# Antibody Fv designs against a Bacteroidota thioredoxin family protein

Target, a thioredoxin family protein from Bacteroidota: MTTEMLQLTLDATASSKAILVYFFSDHCAPCQSLRPKVDALLKEEFPQMKLMLIDSEKHPEVTAHFQVFANPTLLVYFEGHEHYRLSKYVSIPQLETAVERPYSLLFDN

Starting Fv, numbered sequentially along its heavy (HC) and light (LC) chains: VH: QVQLQQSGGGLVQPGGSMKIFCAASGFTNFPPYMDWVRQSPEKGLEWVAEIKKNYDNTETYYAESVKGRFTITRDDSKSRMSLQMNSLRAEDTGIYYCSGKRGRQIYWGQGTTVTVSS VL: DIQLTQTPLSLPVSLGDQASISCRSSQSVVSLYSSNSLHWYLQKPGQSPKLLIYKASNRASGVPDRFSGSGSGTDFTLKISSVEAEDLGVYFCSQRVSGLTFGGGTKLEIK

Folding the sequences together gives this model.
Amino acid sequence: MTTEMLQLTLDATASSKAILVYFFSDHCAPCQSLRPKVDALLKEEFPQMKLMLIDSEKHPEVTAHFQVFANPTLLVYFEGHEHYRLSKYVSIPQLETAVERPYSLLFDN
Amino acid sequence: QVQLQQSGGGLVQPGGSMKIFCAASGFTNFPPYMDWVRQSPEKGLEWVAEIKKNYDNTETYYAESVKGRFTITRDDSKSRMSLQMNSLRAEDTGIYYCSGKRGRQIYWGQGTTVTVSS
Amino acid sequence: DIQLTQTPLSLPVSLGDQASISCRSSQSVVSLYSSNSLHWYLQKPGQSPKLLIYKASNRASGVPDRFSGSGSGTDFTLKISSVEAEDLGVYFCSQRVSGLTFGGGTKLEIK
């Protein structure tokens, strides 16, 4: 059952120029407060970056594969490679700093 | 160096139609946020329409004054945006700018004049 | 939509003077990810607008240090510490938090 989500996630990270993989759970209050801020940041500043949401409780095979140990965890992928990850104490300034330069190199000439 | 180059425009009679264009040079991807903004002595800078592209869909928005008469479209394979203007009125007269947003960078075309007059 | 009100409408100055331009918004321009999303443009005669300041206080590339922006929420100010001839034109504030709207403009001109 859950192999479909792992395959979808692997395909997305391999094929997307820029993708943020967001691991969350329904019982993670920090995840719920952070999610709308991440959505707004990507929409406004990084619109070509895809957002993929993984429910860690529903998809333990995905968390195991990517070695995700905490919620929230954000994996920053560019051109099939993980460039950075943020866990636990995620702030929007940290995420923006991690994304800004590689995103600019890909999309802003 | 990214440049937005506009084309089209000119004189048209009231009730007529016109299409204006905005093309990008200097990059392969058109900016994901593209707008038309017009300028007149009476109203200053006035937003007209917006077309946004994210990773899997495209959204369009229109000022109330042009809704139903104007259509914004984009073709990213050609790095081009257009504005189809139908049922033109005298108050649509002005300089039309395209403007694009890519991250923190904001680009403006040179402007093209649309004059709606008999 | 958020309305932007600029003052003054016309600002005559001598070269070397300090200039100050105000922009007031009808609603807060602070977004969920916490940046003042107010921008300043200069439009010189016969030209399209060019970005000077983004997110209230950040100078765009190539903009001289004599330009500075400040403010938050609903009240914003653009200052020019020492006006030069190339600074003449019309200054606009803009926002994109709710609709894309512009201030009415402030014409900076030599006395």

Every structure and outcome here reflects a computed prediction of the interface, not a laboratory measurement.

## Trial 1: HC Phe27Leu + HC Tyr55Ile

This pair is a predicted loss for binding against the reference, the best design so far, which here is the starting Fv. HC Phe27 in CDR-H1 only grazes target Asn109, while HC Tyr55 in CDR-H2 rests on target Lys50. Replacing both rings with aliphatic side chains leaves no reliable pose, and the effects of the two swaps cannot be separated.

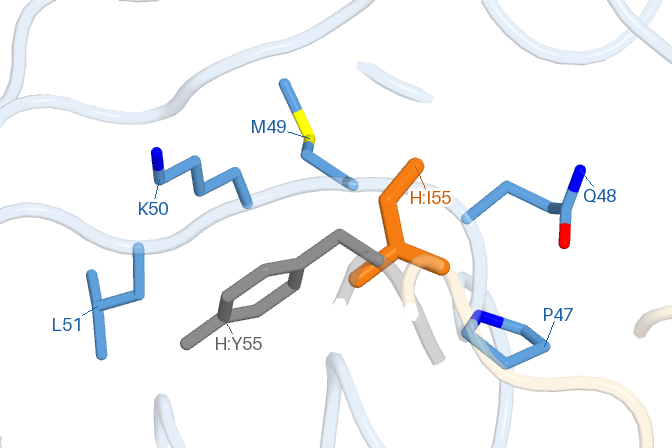
HC Tyr55Ile near target Pro47 to Leu51, with the old side chain gray, the new one orange and target residues blue. Each close-up shows one of several predicted models, with close polar atoms joined by dashes; the text follows the consensus of the predictions, so the two can differ.

## Trial 2: HC Lys101Gly

In silico, the HC Lys101Gly variant's affinity is on par with the reference. The CDR-H3 lysine forms a salt bridge with target Glu45 and a hydrogen bond to the Glu44 backbone, whereas glycine merely brushes Pro47. These polar contacts appear dispensable here. The reference stays.

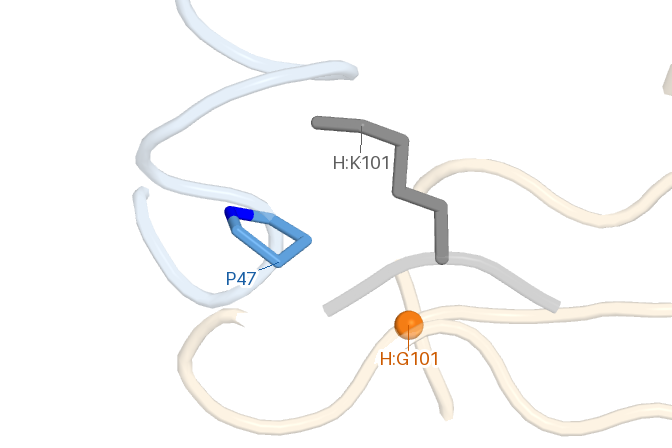
HC Lys101Gly near target Pro47, with the old binder overlaid on the new pose.

## Trial 3: HC Gly26Asp

For this binder, HC Gly26Asp is predicted to hinder binding. The glycine hardly reaches target Asn109, and the aspartate variant has no dependable pose. So slight a contact does not explain the loss, though CDR-H1 may need glycine's backbone freedom.

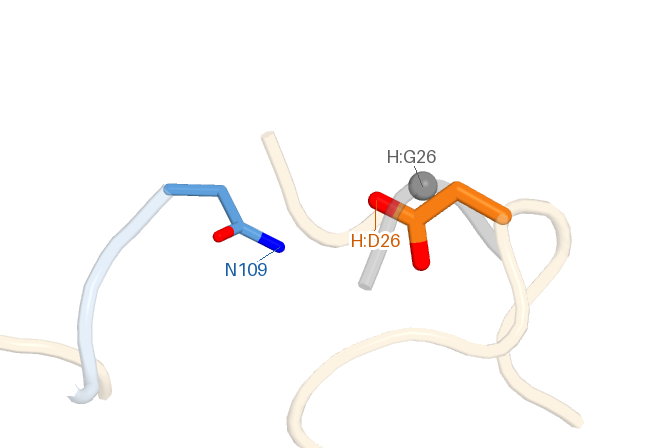
HC Gly26Asp near target Asn109, with the variant overlaid on the earlier pose.

## Trial 4: HC Phe27Leu

The binder bearing HC Phe27Leu is expected to hold the target less well than the reference. Even without the second swap of trial 1, no convincing pose emerges. Since the phenylalanine only skims target Asn109, its role may be to support the shape of CDR-H1.

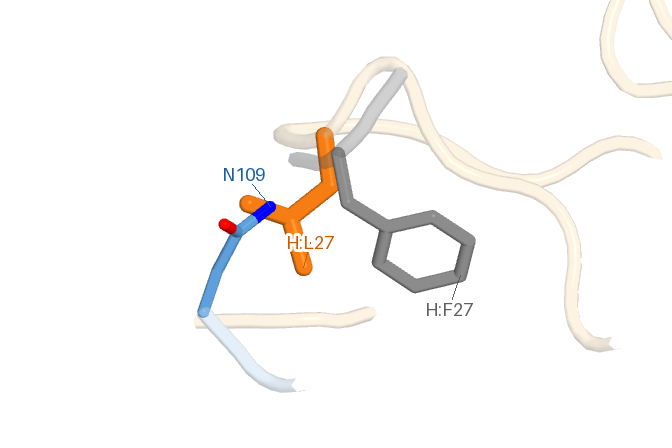
HC Phe27Leu near target Asn109, with the variant overlaid on the earlier pose.

## Trial 5: HC Asn29Phe + HC Pro32Tyr

As modelled, these CDR-H1 swaps make little difference to binding. HC Phe29 packs against target Lys17 and Phe107, which the asparagine only grazes. HC Tyr32 lies along target Gln48, Met49 and Lys50, where proline covers Pro47 and Gln48. The added aromatic surface brings no net benefit, and neither swap is kept.

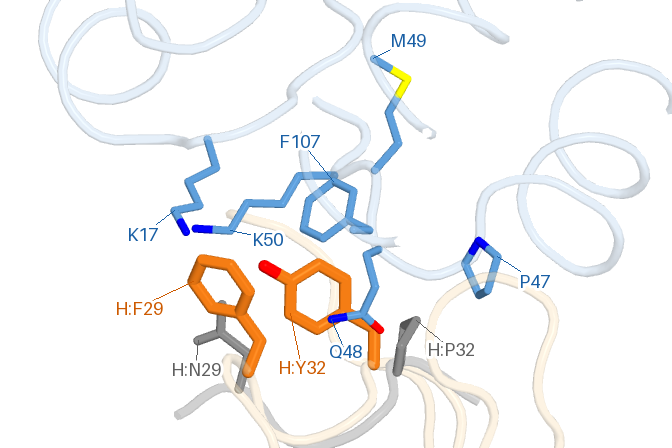
HC Asn29Phe + HC Pro32Tyr near target Lys17, Pro47 to Lys50 and Phe107, with the old binder overlaid on the new pose.

## Trial 6: HC Tyr55Trp

The computed affinity of HC Tyr55Trp roughly matches the reference. Tryptophan extends the packing from target Lys50 to Gln48 and Met49 and makes a backbone-to-backbone hydrogen bond with Pro47. As the pose shifts, HC Lys52 and HC Lys53 gain hydrogen bonds to target Lys43 and Gln48, respectively, while HC Pro32 leaves Gln48. The larger ring seems tolerated, but is not adopted.

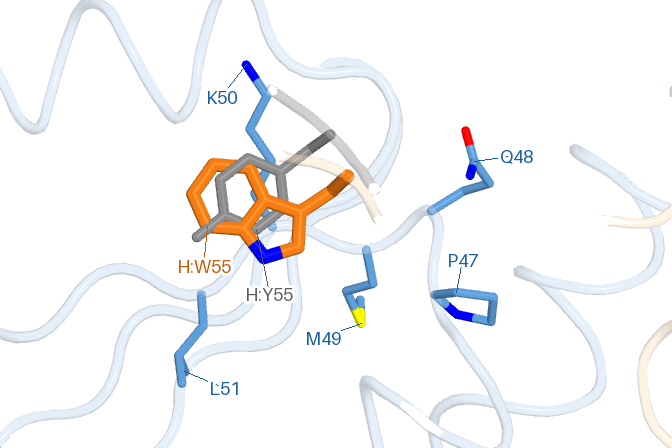
HC Tyr55Trp beside target Pro47 to Leu51.

## Trial 7: HC Thr28Lys + HC Tyr33Phe

In the prediction, this pair helps binding, and it becomes the reference. HC Lys28 packs against target Asn109, which threonine scarcely reaches. HC Phe33 lacks tyrosine's hydrogen bond to the target Lys43 backbone, but keeps Pro47 and adds packing on Glu44.

The pose shifts: HC Asn29 and HC Arg102 hydrogen-bond to the backbones of target Phe107 and Asp108, respectively, and HC Tyr55 replaces HC Pro32 against Gln48. A closer hold on the target's acidic C-terminus may explain the gain, but neither swap can be credited alone.

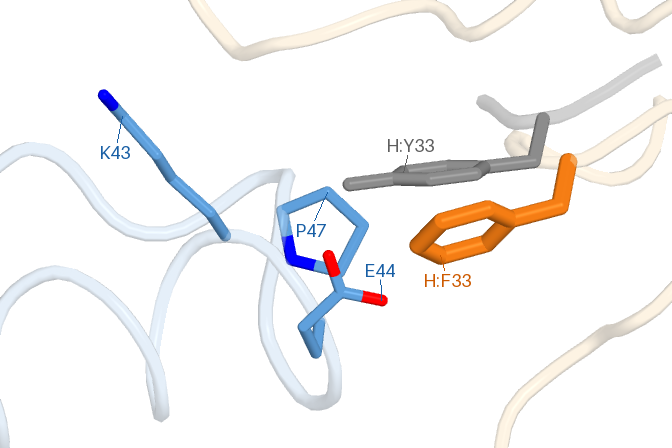
HC Tyr33Phe beside target Lys43, Glu44 and Pro47.

## Trial 8: HC Arg102Lys + LC Tyr33Asp

The binder carrying both swaps is predicted to bind far worse than the reference. HC Arg102 packs on target Asp108 and bonds to its backbone. LC Tyr33, in CDR-L1, covers helix residues Ala40, Leu41, Glu44 and Glu45 of the target and hydrogen-bonds to Glu45. The variant has no reliable pose. Aspartate would put negative charge beside two glutamates, and lysine offers fewer hydrogen-bond donors than arginine, so either could contribute.

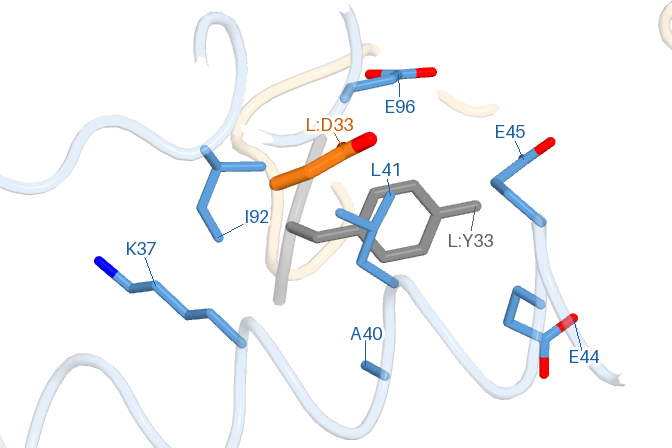
LC Tyr33Asp near target Ala40, Leu41, Glu44 and Glu45, with the variant overlaid on the earlier pose.

## Trial 9: HC Lys53Arg + HC Lys101Ile

This combination is a large predicted loss for binding. HC Lys53 lightly brushes target Pro47 and Gln48, HC Lys101 bonds to Glu44 and Glu45, and the variant yields no trustworthy pose. Glycine is tolerated at HC 101 in the starting design, so lost charge alone is a doubtful explanation. The branched isoleucine or the new arginine may fit poorly.

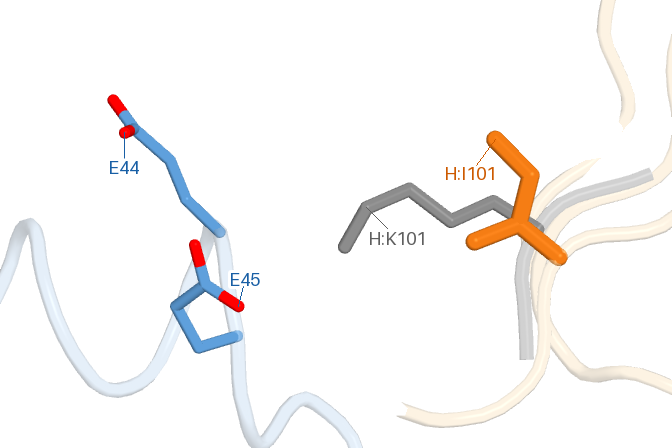
HC Lys101Ile near target Glu44 and Glu45.

## Trial 10: HC Tyr55Phe

In silico, affinity declines with HC Tyr55Phe. The ring still lies on target Gln48 and Lys50, but the backbone hydrogen bond with Pro47 disappears, as does the bond from HC Lys101 to the Glu44 backbone. Neither involves the missing hydroxyl, so the effect is probably indirect. Tyrosine and the tolerated tryptophan both carry a polar group, which may help seat the ring.

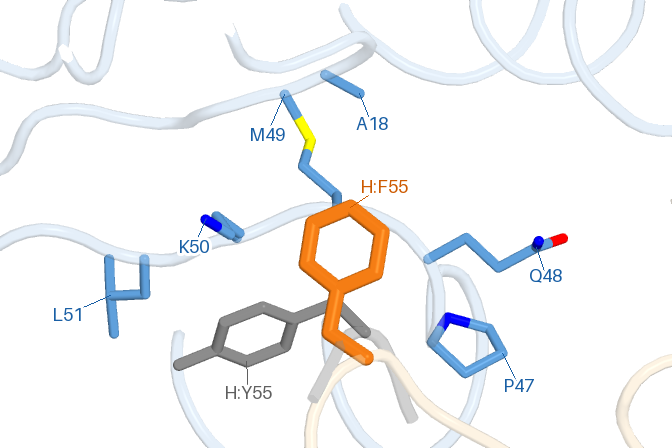
HC Tyr55Phe beside target Ala18 and Pro47 to Leu51.

## Trial 11: HC Pro32Asp

HC Pro32Asp is predicted to help binding greatly, and it joins HC Lys28 and HC Phe33 in the new reference. Proline only packs on target Pro47. Aspartate keeps that contact, packs on Tyr103 and hydrogen-bonds to both Gln48 and Tyr103. Its short carboxylate seems well suited to linking the target's loop with its C-terminal helix.

HC Lys28 also gains a backbone hydrogen bond with target Asp108, HC Asn29 packs on Phe107, and HC Lys52 meets Pro47. The gain comes despite HC Arg102 losing its bond to the Asp108 backbone and HC Arg104 its salt bridge with Glu100.

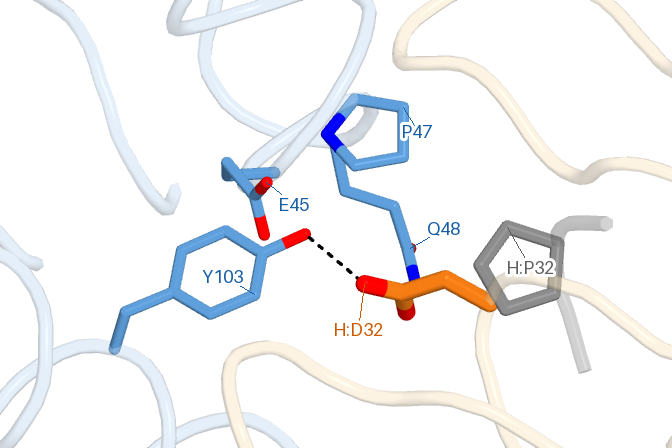
HC Pro32Asp among target Glu45, Pro47, Gln48 and Tyr103.

## Trial 12: HC Arg104Ser

The binder bearing HC Arg104Ser is expected to grip the target far more weakly than the reference. This CDR-H3 arginine packs on target Glu100 and hydrogen-bonds to it through its own backbone. Serine makes no lasting contact, and the binder takes a different pose. The long, positive side chain may hold the loop against this acidic part of the helix.

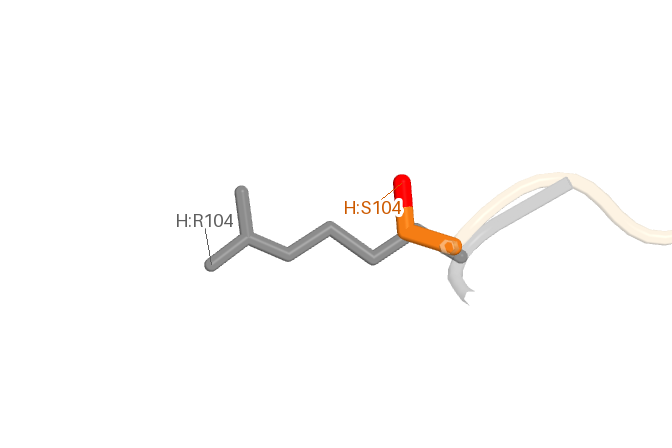
HC Arg104Ser, with the old binder overlaid on the new pose and no target residue close enough to draw.

## Trial 13: HC Tyr55Asn + HC Gly103Met

By prediction, this pair is a large loss for binding. HC Asn55 retains the backbone bond with target Pro47 and packing on Lys50, but gives up tyrosine's contacts with Gln48 and Met49. HC Met103 presses on target Phe46, Glu100 and Ser104, where glycine just skims Glu45 and Glu100.

HC Arg104 trades its backbone bond to target Glu100 for a salt bridge, HC Asp32 stops packing on Tyr103, and HC Lys52 leaves Pro47. Both the missing ring and the added bulk could be responsible.

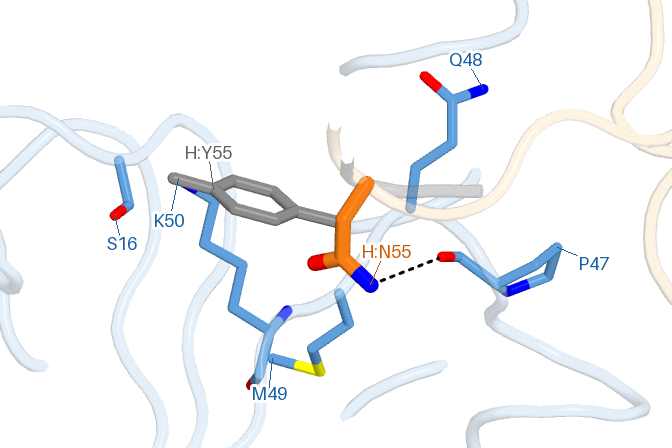
HC Tyr55Asn beside target Ser16 and Pro47 to Lys50.

## Trial 14: HC Asp32Tyr + LC Leu32Ser

Computed affinity falls below the reference with these swaps. HC Tyr32 packs only on target Gln48, without aspartate's hydrogen bonds to Gln48 and Tyr103. LC Ser32 just grazes target Lys37 and Ala40, whereas leucine packs on Ala40.

HC Lys28 exchanges its backbone bond with target Asp108 for bonds to Leu105 and Leu106. HC Lys52 trades its Lys43 bond for a Glu44 salt bridge, and HC Asn29 stops packing on Phe107. The loss fits the value of HC Asp32, though the LC swap may share the blame.

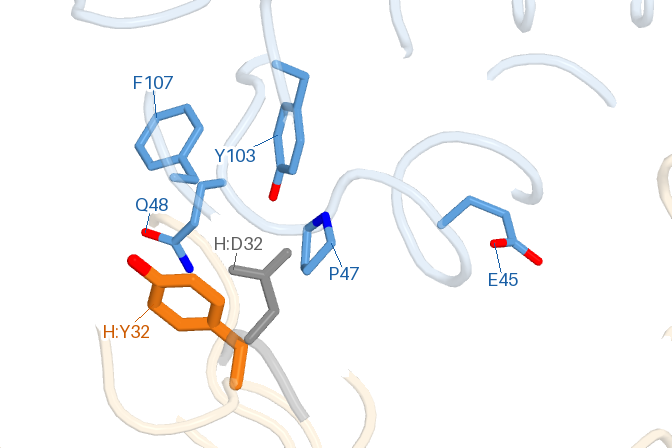
HC Asp32Tyr among target Glu45, Pro47, Gln48, Tyr103 and Phe107.

## Trial 15: HC Arg102Gln

For this binder, HC Arg102Gln severely hinders predicted binding. Arginine packs on target Tyr103, Phe107 and Asp108, bonds to the Phe107 backbone and forms a salt bridge with Asp108. The shorter, neutral glutamine only brushes Gln48, Phe107 and Asn109.

The pose shifts, and HC Lys28 and HC Asn29 lose their bonds to the target's C-terminal residues. A new salt bridge from HC Asp32 to target Lys50 does not compensate. Arginine probably anchors this side of the interface.

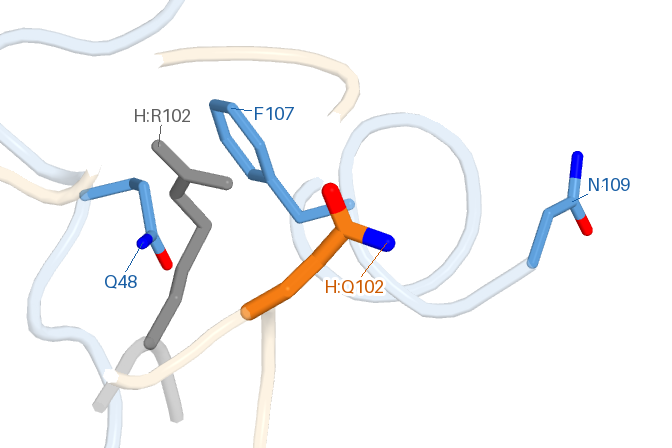
HC Arg102Gln near target Gln48, Phe107 and Asn109, with the old binder overlaid on the new pose.

## Trial 16: HC Gly103Leu

The binder with HC Gly103Leu is modelled as binding less well than the reference. Leucine adds packing on target Phe46, Tyr103 and Ser104. As in the methionine variant, however, HC Asp32 stops packing on Tyr103 and HC Arg104 exchanges its backbone bond to Glu100 for a salt bridge. HC Lys28 also loses its bond with target Asp108. Bulk here seems to displace more useful contacts.

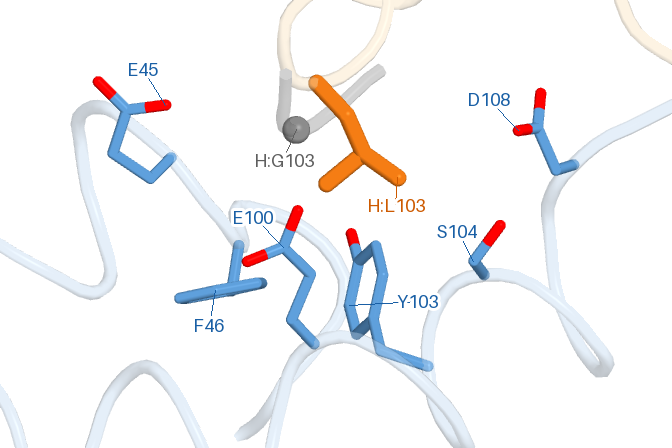
HC Gly103Leu among target Phe46, Glu100, Tyr103 and Ser104.

## Trial 17: HC Arg104His

HC Arg104His is a large predicted loss for binding. Histidine loses arginine's hold on target Glu100 and only grazes Glu45. The pose shifts, removing the HC Lys28 bond with target Asp108 and the HC Arg102 packing on Phe107. Like serine, histidine is shorter and largely uncharged, which suggests that reach and charge matter here.

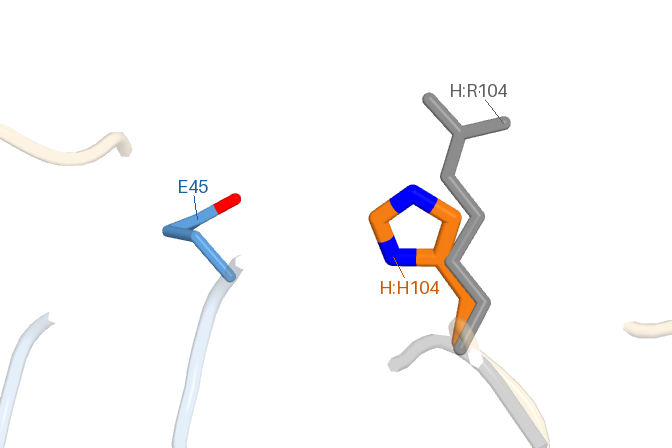
HC Arg104His near target Glu45, with the old binder overlaid on the new pose.

## Final design: HC Thr28Lys + HC Pro32Asp + HC Tyr33Phe

The best design comes from trial 11, with all three swaps in CDR-H1. It is predicted to bind far better than the starting Fv, with moderate confidence in the modelled interface.

Final sequences: VH: QVQLQQSGGGLVQPGGSMKIFCAASGFKNFPDFMDWVRQSPEKGLEWVAEIKKNYDNTETYYAESVKGRFTITRDDSKSRMSLQMNSLRAEDTGIYYCSGKRGRQIYWGQGTTVTVSS VL: DIQLTQTPLSLPVSLGDQASISCRSSQSVVSLYSSNSLHWYLQKPGQSPKLLIYKASNRASGVPDRFSGSGSGTDFTLKISSVEAEDLGVYFCSQRVSGLTFGGGTKLEIK

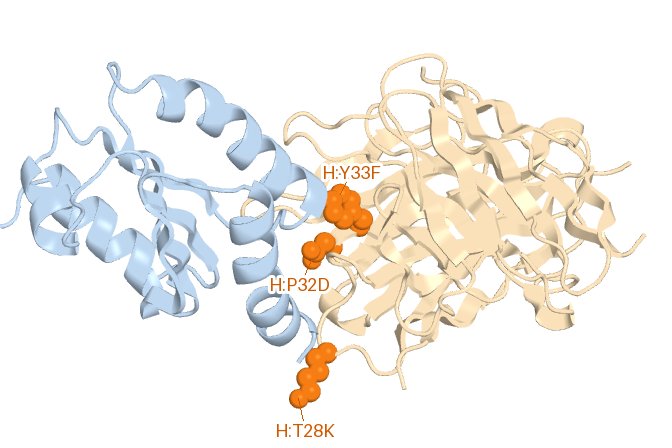
The final complex, with the target pale blue, the binder pale orange and side chains that differ from the start as orange spheres.

## What this target wants from a binder

The predictions favor a binder that holds the target's Pro47 to Lys50 stretch and its C-terminal helix together. The clearest gain is aspartate at HC 32, accepting hydrogen bonds from target Gln48 and Tyr103. CDR-H3 does best with arginine at HC 102 against target Phe107 and Asp108, arginine at HC 104 against Glu100, and glycine between them.

HC 55 suits tyrosine, or tryptophan in the starting design, along target Gln48 to Lys50. HC Lys28 and HC Phe33 are favored as a pair. LC Tyr33 covers the target helix around Ala40 to Glu45, and LC Lys55 pairs with Glu45 and Glu96, though neither is tested alone.

The predictions argue against shortening or neutralizing either CDR-H3 arginine, adding bulk at HC 103, or removing the HC Tyr55 hydroxyl. They also favor keeping HC Gly26 and HC Phe27, despite their faint contact with the target. Extra packing or a new salt bridge is no assurance of better predicted binding, especially when it displaces existing hydrogen bonds.